# Substitutions in a minibinder against Radial spoke head 14 homolog

Target, Radial spoke head 14 homolog (possibly a single domain): GAKGIVSSGLIPLLVRKLHREEENIQEILLDTLAACLQEDATEALNSRVVPFLKEKLLSPNDNIRCKAARTLIAVSIPLEGKKQMWRHDVIPILVHLLRDPVEEVKANAAGALMYATVTTEGKYAALDADAIHSLLRLLASSLQKARLNAIKALTMLAEAPEGRRILRAHVHALRVLEVGDPSKTVQRAAQVAIKVIEWKP

Starting minibinder, 83 residues: MTKEELDQEALDHVNEYRKLVKEIKKRKKESGDDDSDYQLPPPMQQNIDKMSDEEALEIYKNEPFDYLPLALQAWASGEYDDD

The site was largely helical. The binder's first helix ran from target Leu79 past Thr120 to Glu162, the following loop and second helix met target Pro161, Arg164 and Trp199, and the fourth helix reached target Thr155 and Val192. All structures and binding outcomes were computed; none was measured.

## Trial 1: Y38F

The Y38F variant was predicted to associate less readily than the starting design. Binder loop residue Tyr38 had rested on target Pro161, whereas phenylalanine made no lasting contact, suggesting that the hydroxyl helped position the ring.

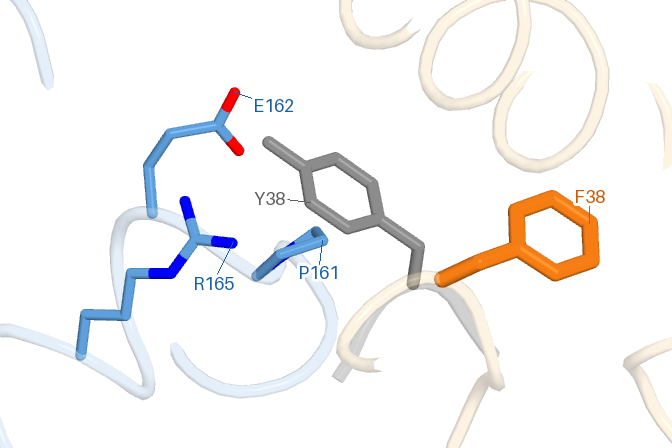
Y38F near target Pro161, Glu162 and Arg165, with the old side chain gray, the new one orange and target residues blue. Here and below, any dashes link polar atoms that lie close in one sampled model; the text follows the consensus of the predictions, so the two can differ.

## Trial 2: E16K

E16K gave a far worse predicted binder, with no reliable placement on the target. Glu16, in the first helix, had packed against target Leu79 and Thr119. Reversing its charge brought no benefit despite nearby target Glu121, perhaps because target Lys82 and Lys83 repelled the lysine.

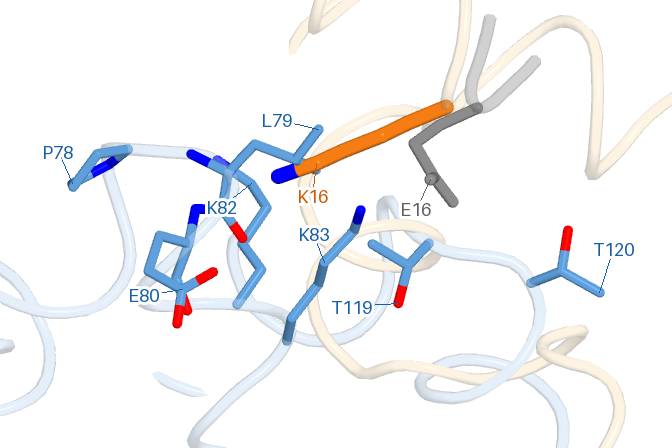
E16K overlaid on the earlier pose, with target Leu79, Lys82, Lys83 and Thr119.

## Trial 3: D12E

With D12E, predicted binding stayed about level, and the substitution was not kept. First-helix Asp12 had only grazed target Leu79, and glutamate found no steady partner. The binder shifted, and its Asp37 lost a backbone hydrogen bond to target Arg164.

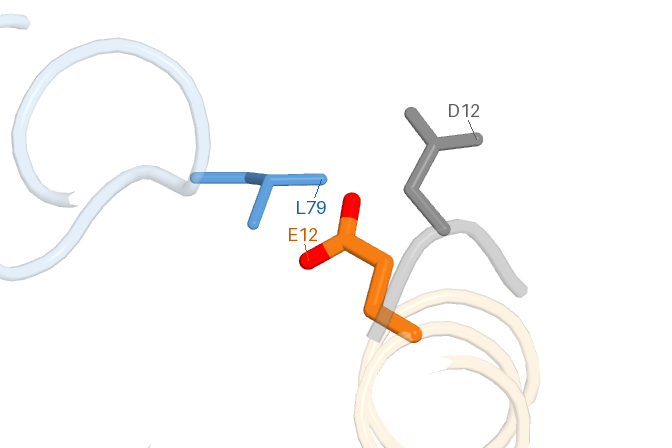
D12E beside target Leu79.

## Trial 4: R27P

The R27P variant was predicted to associate far less readily. Binder Arg27 had packed against target Tyr124 and formed a salt bridge with Glu162. Proline removed the charge and may have distorted the first helix; no dependable pose emerged.

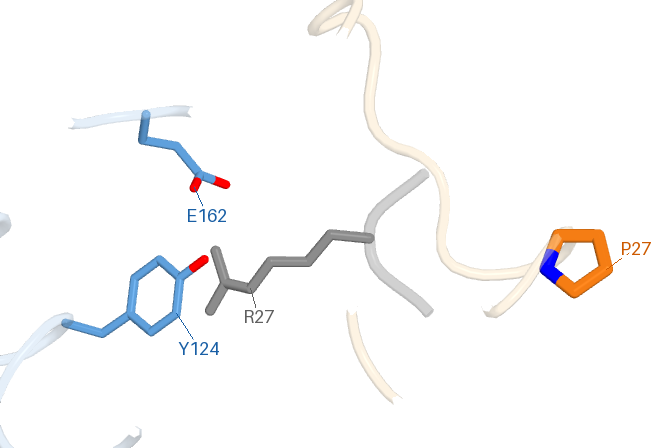
R27P overlaid on the earlier pose, with target Tyr124 and Glu162.

## Trial 5: K19Y+S36W+P42L

K19Y+S36W+P42L gave a worse predicted binder. Binder Lys19 had paired with target Glu121, loop residue Ser36 had brushed target Lys200, and Pro42 in the second helix had lain against target Trp199. The variant's placement was uncertain, and no single substitution could be blamed.

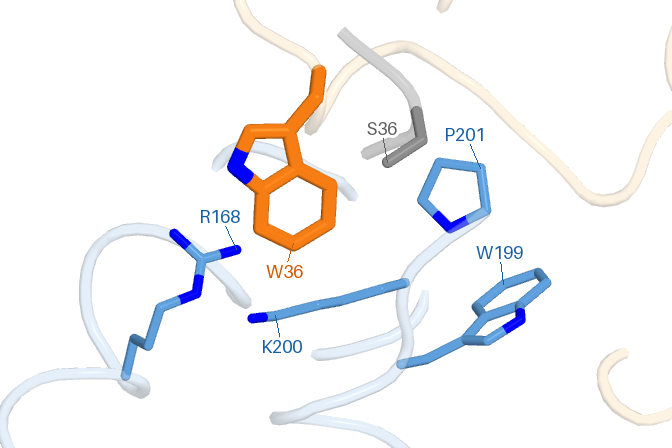
S36W with target Arg168, Trp199, Lys200 and Pro201.

## Trial 6: K19R+P41R+F65M

With K19R+P41R+F65M, predicted binding fell sharply and the pose became unreliable. Binder position 19 kept the charge that had paired with target Glu121, and binder Phe65 had lacked a steady contact. Replacing binder Pro41, which had packed against target Trp199, was a plausible but unisolated cause.

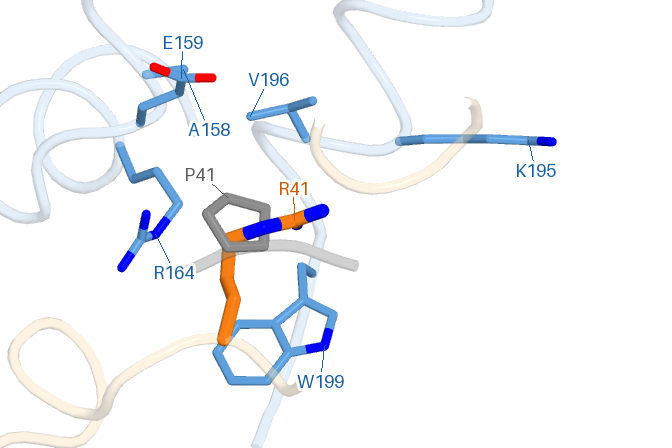
P41R with target Glu159, Arg164 and Trp199.

## Trial 7: L70F

The L70F variant was predicted to associate about as readily as the starting design, which remained the running best. Fourth-helix Leu70 had only skimmed target Tyr115, and phenylalanine made no stable contact in the shifted pose, consistent with a peripheral position.

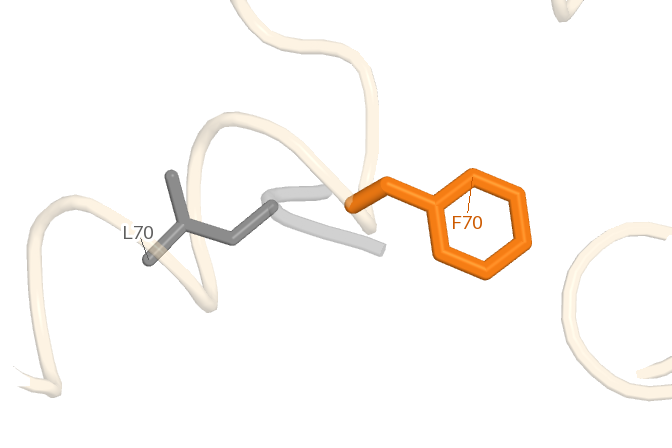
L70F, with the old binder overlaid on the new pose and no target residue close enough to draw.

## Trial 8: Y60F+D66E+L70D

Y60F+D66E+L70D gave a better predicted binder and became the running best. Binder Asp66 had barely reached target Lys152 and Arg188, whereas the longer glutamate formed a salt bridge with Arg188. Binder Tyr67 also gained packing against target Glu159. Binder position 60 still lacked a steady contact, and position 70 still only grazed target Tyr115. The salt bridge was a plausible contributor, but D66E was not tested alone.

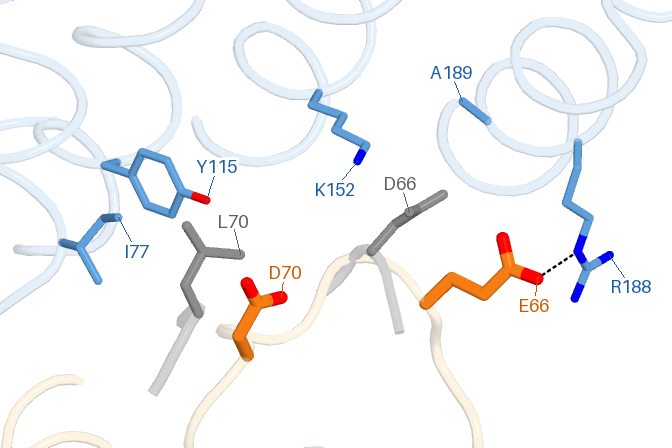
D66E+L70D with target Tyr115, Lys152 and Arg188.

## Trial 9: P69Y

With P69Y, predicted binding rose, and the substitution was carried forward. Fourth-helix Pro69 had packed against target Val118, yet tyrosine had no steady partner. The pose shifted: binder Glu9 met target Pro78 and hydrogen-bonded to the backbone of target Leu79, against which binder His13 now packed. Losses included a salt bridge from binder Asp33 to target Arg165. The benefit seemed indirect, possibly arising from release of proline's backbone constraint.

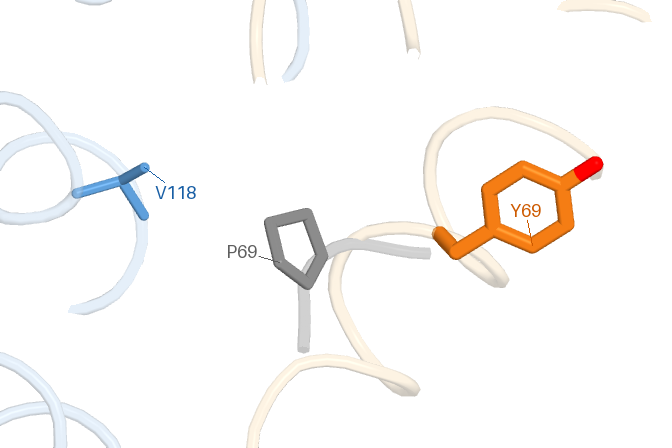
P69Y beside target Val118.

## Trial 10: Y38Q

The Y38Q variant was predicted to associate about as readily as the running best and was not kept. Ring packing against target Pro161 gave way to glancing contacts with Pro161, Arg164 and Arg168. Binder Arg27 lost its salt bridge to target Glu162, perhaps offset by binder Tyr67 reaching target Met156.

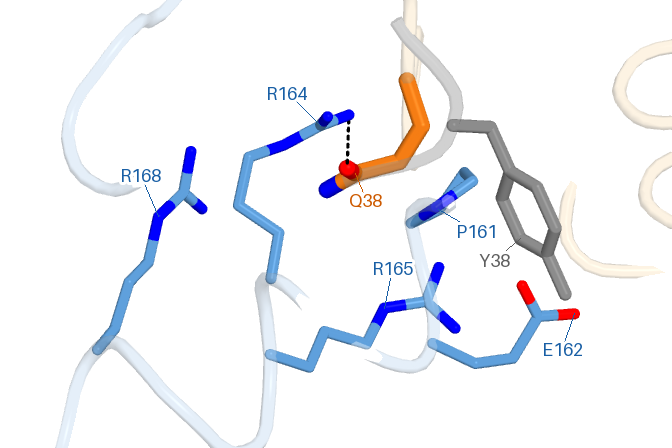
Y38Q with target Pro161, Arg164, Arg165 and Arg168.

## Trial 11: L68S

L68S gave a worse predicted binder. Fourth-helix Leu68 had packed against target Tyr115 and Val118, whereas the small, polar serine scarcely reached Val118, probably leaving this hydrophobic patch poorly covered. Binder Tyr67 gained target Met156 but lost its packing and hydrogen bond with target Met114.

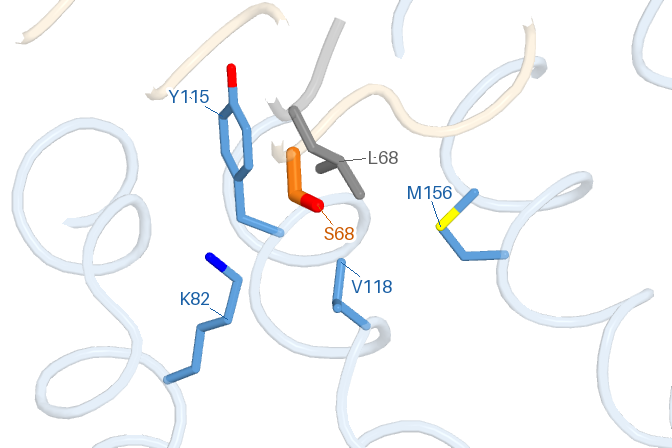
L68S with target Tyr115, Val118 and Met156.

## Trial 12: Y38L

With Y38L, predicted binding dropped steeply. Leucine still packed against target Pro161, so the local contact did not explain the result. Farther away, amid some gains, binder Tyr67 lost its packing against target Tyr115 and its hydrogen bond to the Met114 backbone.

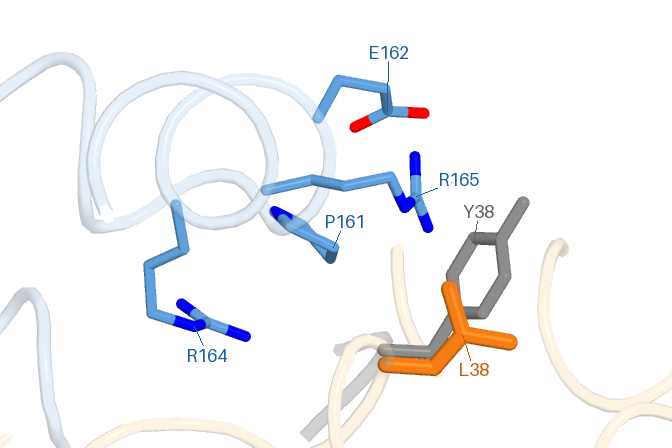
Y38L with target Pro161, Glu162, Arg164 and Arg165.

## Trial 13: L68I

The L68I variant was predicted to associate more readily and became the running best. Isoleucine kept the contacts with target Tyr115 and Val118 and added Met156, which binder Pro64 and Tyr67 now also reached. The first helix lost some packing, although its Leu20 regained a backbone hydrogen bond to target Thr120. Together with the serine result, this suggested that the patch favored hydrophobic bulk, with isoleucine's branching the better fit.

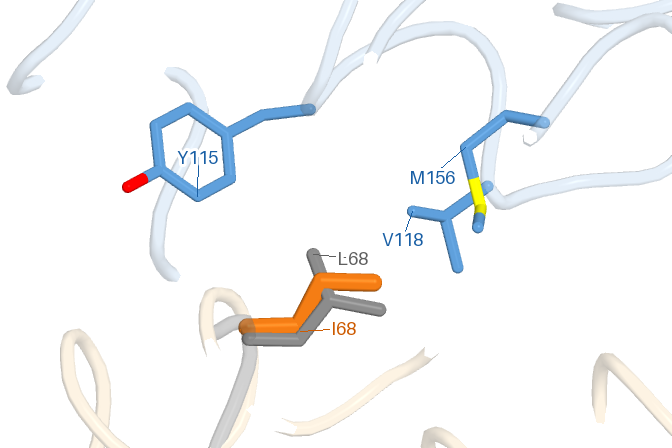
L68I with target Tyr115, Val118 and Met156.

## Trial 14: Y38Q+M44L+Y69P

Y38Q+M44L+Y69P gave a far worse predicted binder. Binder Tyr38 had by now packed against target Pro161 and Arg165 and hydrogen-bonded to the latter; glutamine held neither. Binder Leu44 lost methionine's packing against target Glu159, and the restored Pro69 only brushed target Val118. The pose shifted, and this trial could not separate the three effects.

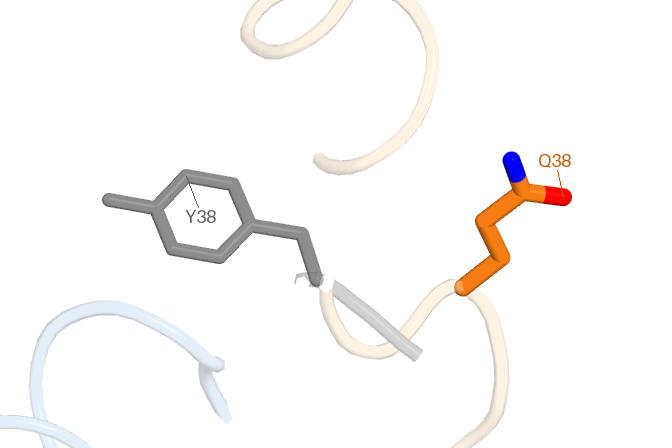
Y38Q, with the old binder overlaid on the new pose and no target residue within drawing range.

## Trial 15: Y38Q

With Y38Q alone, predicted binding went down. Glutamine made only fleeting contacts in place of tyrosine's packing and its hydrogen bond to target Arg165. The same substitution had been neutral in trial 10, when tyrosine had not engaged Arg165, so there was probably more to lose now.

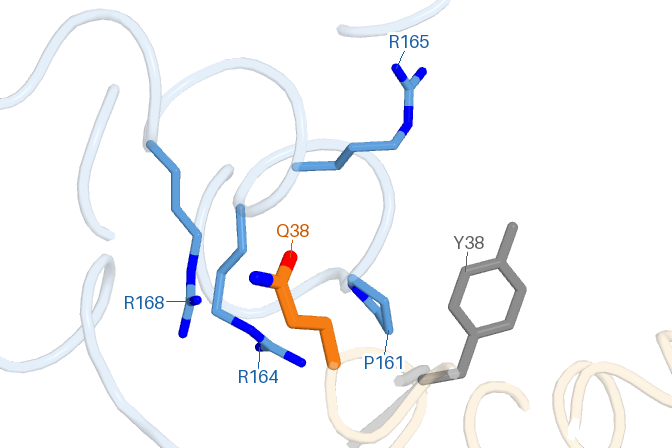
Y38Q with target Pro161, Arg164, Arg165 and Arg168.

## Trial 16: E5Q+E16S+Y69P

The E5Q+E16S+Y69P variant was predicted to associate far less readily. Binder position 5 had no steady contact before or after. Binder Ser16 lost glutamate's packing against target Leu79 and its salt bridge with Lys83. Although binder Pro69 packed against target Val118 and Met156, the pose moved and binder Glu63 lost its salt bridge with target Arg188.

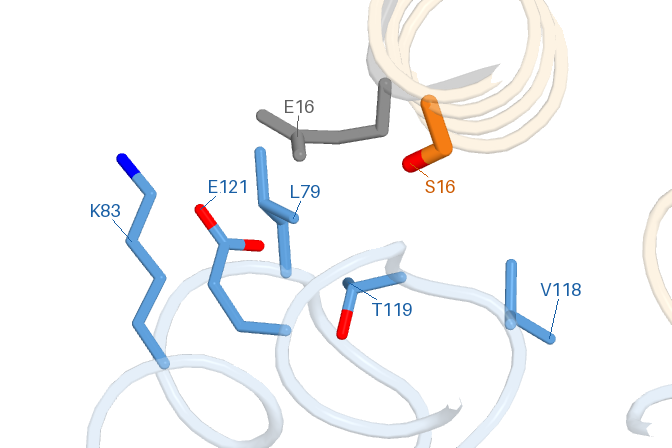
E16S with target Leu79, Lys83, Val118 and Thr119.

## Trial 17: Y69P

Y69P alone gave a far worse predicted binder. Tyrosine had made no steady contact and proline merely grazed target Val118, but the binder shifted: its His13 left target Leu79 and lost a hydrogen bond to Lys82, and its Glu16 no longer paired with target Lys83. Position 69 again appeared to influence how the first helix sat.

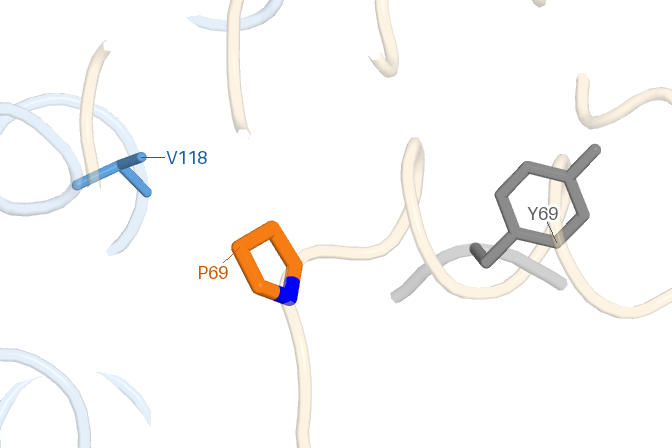
Y69P near target Val118, with the old binder overlaid on the new pose.

## Trial 18: E16S

With E16S alone, predicted binding fell sharply. Serine gave up target Leu79 and the Lys83 salt bridge for faint contacts with target Val118, Thr119 and Thr120. Since lysine had also fared badly, this position appeared to need both reach and negative charge.

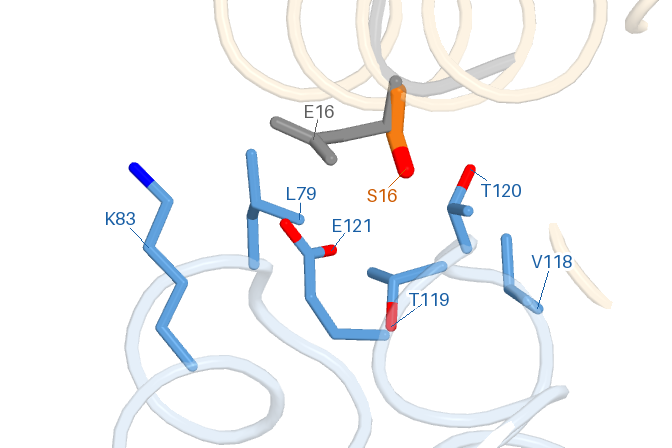
E16S with target Leu79, Lys83, Thr119 and Glu121.

## The final design

The best design came from trial 13. It carried Y60F+D66E+L68I+P69Y+L70D and was predicted to bind far better than the start, with a confidently modelled interface.

Final sequence: MTKEELDQEALDHVNEYRKLVKEIKKRKKESGDDDSDYQLPPPMQQNIDKMSDEEALEIFKNEPFEYIYDALQAWASGEYDDD

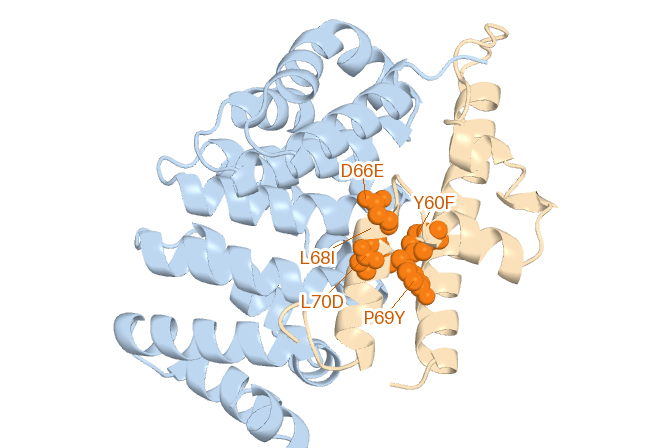
The final complex, with the target pale blue, the binder pale orange and side chains differing from the start as orange spheres.

## What the predictions favored

On the binder's first helix, the predictions favored glutamate at position 16, beside target Leu79 and Lys83, and arginine at 27, against target Tyr124 and Glu162. Binder His13, Leu20 and Ile24 added packing but were never varied. Tyrosine suited loop position 38, against target Pro161 and Arg165. Binder Pro41, Pro42 and Met44 met target Arg164, Trp199 and Glu159, respectively, but were changed only in combinations.

On the fourth helix, the predictions favored hydrophobic isoleucine at 68, covering target Tyr115, Val118 and Met156 alongside binder Tyr67, and tyrosine over proline at 69, apparently for the overall pose. Binder Phe60, Glu66 and Asp70 were supported only as a group, and in the final model binder Glu63 held the salt bridge to target Arg188.

The binder residues to avoid, by these predictions, were lysine or serine at 16, proline at 27 or 69, serine at 68, and phenylalanine or leucine at 38, where glutamine also became costly once tyrosine engaged target Arg165.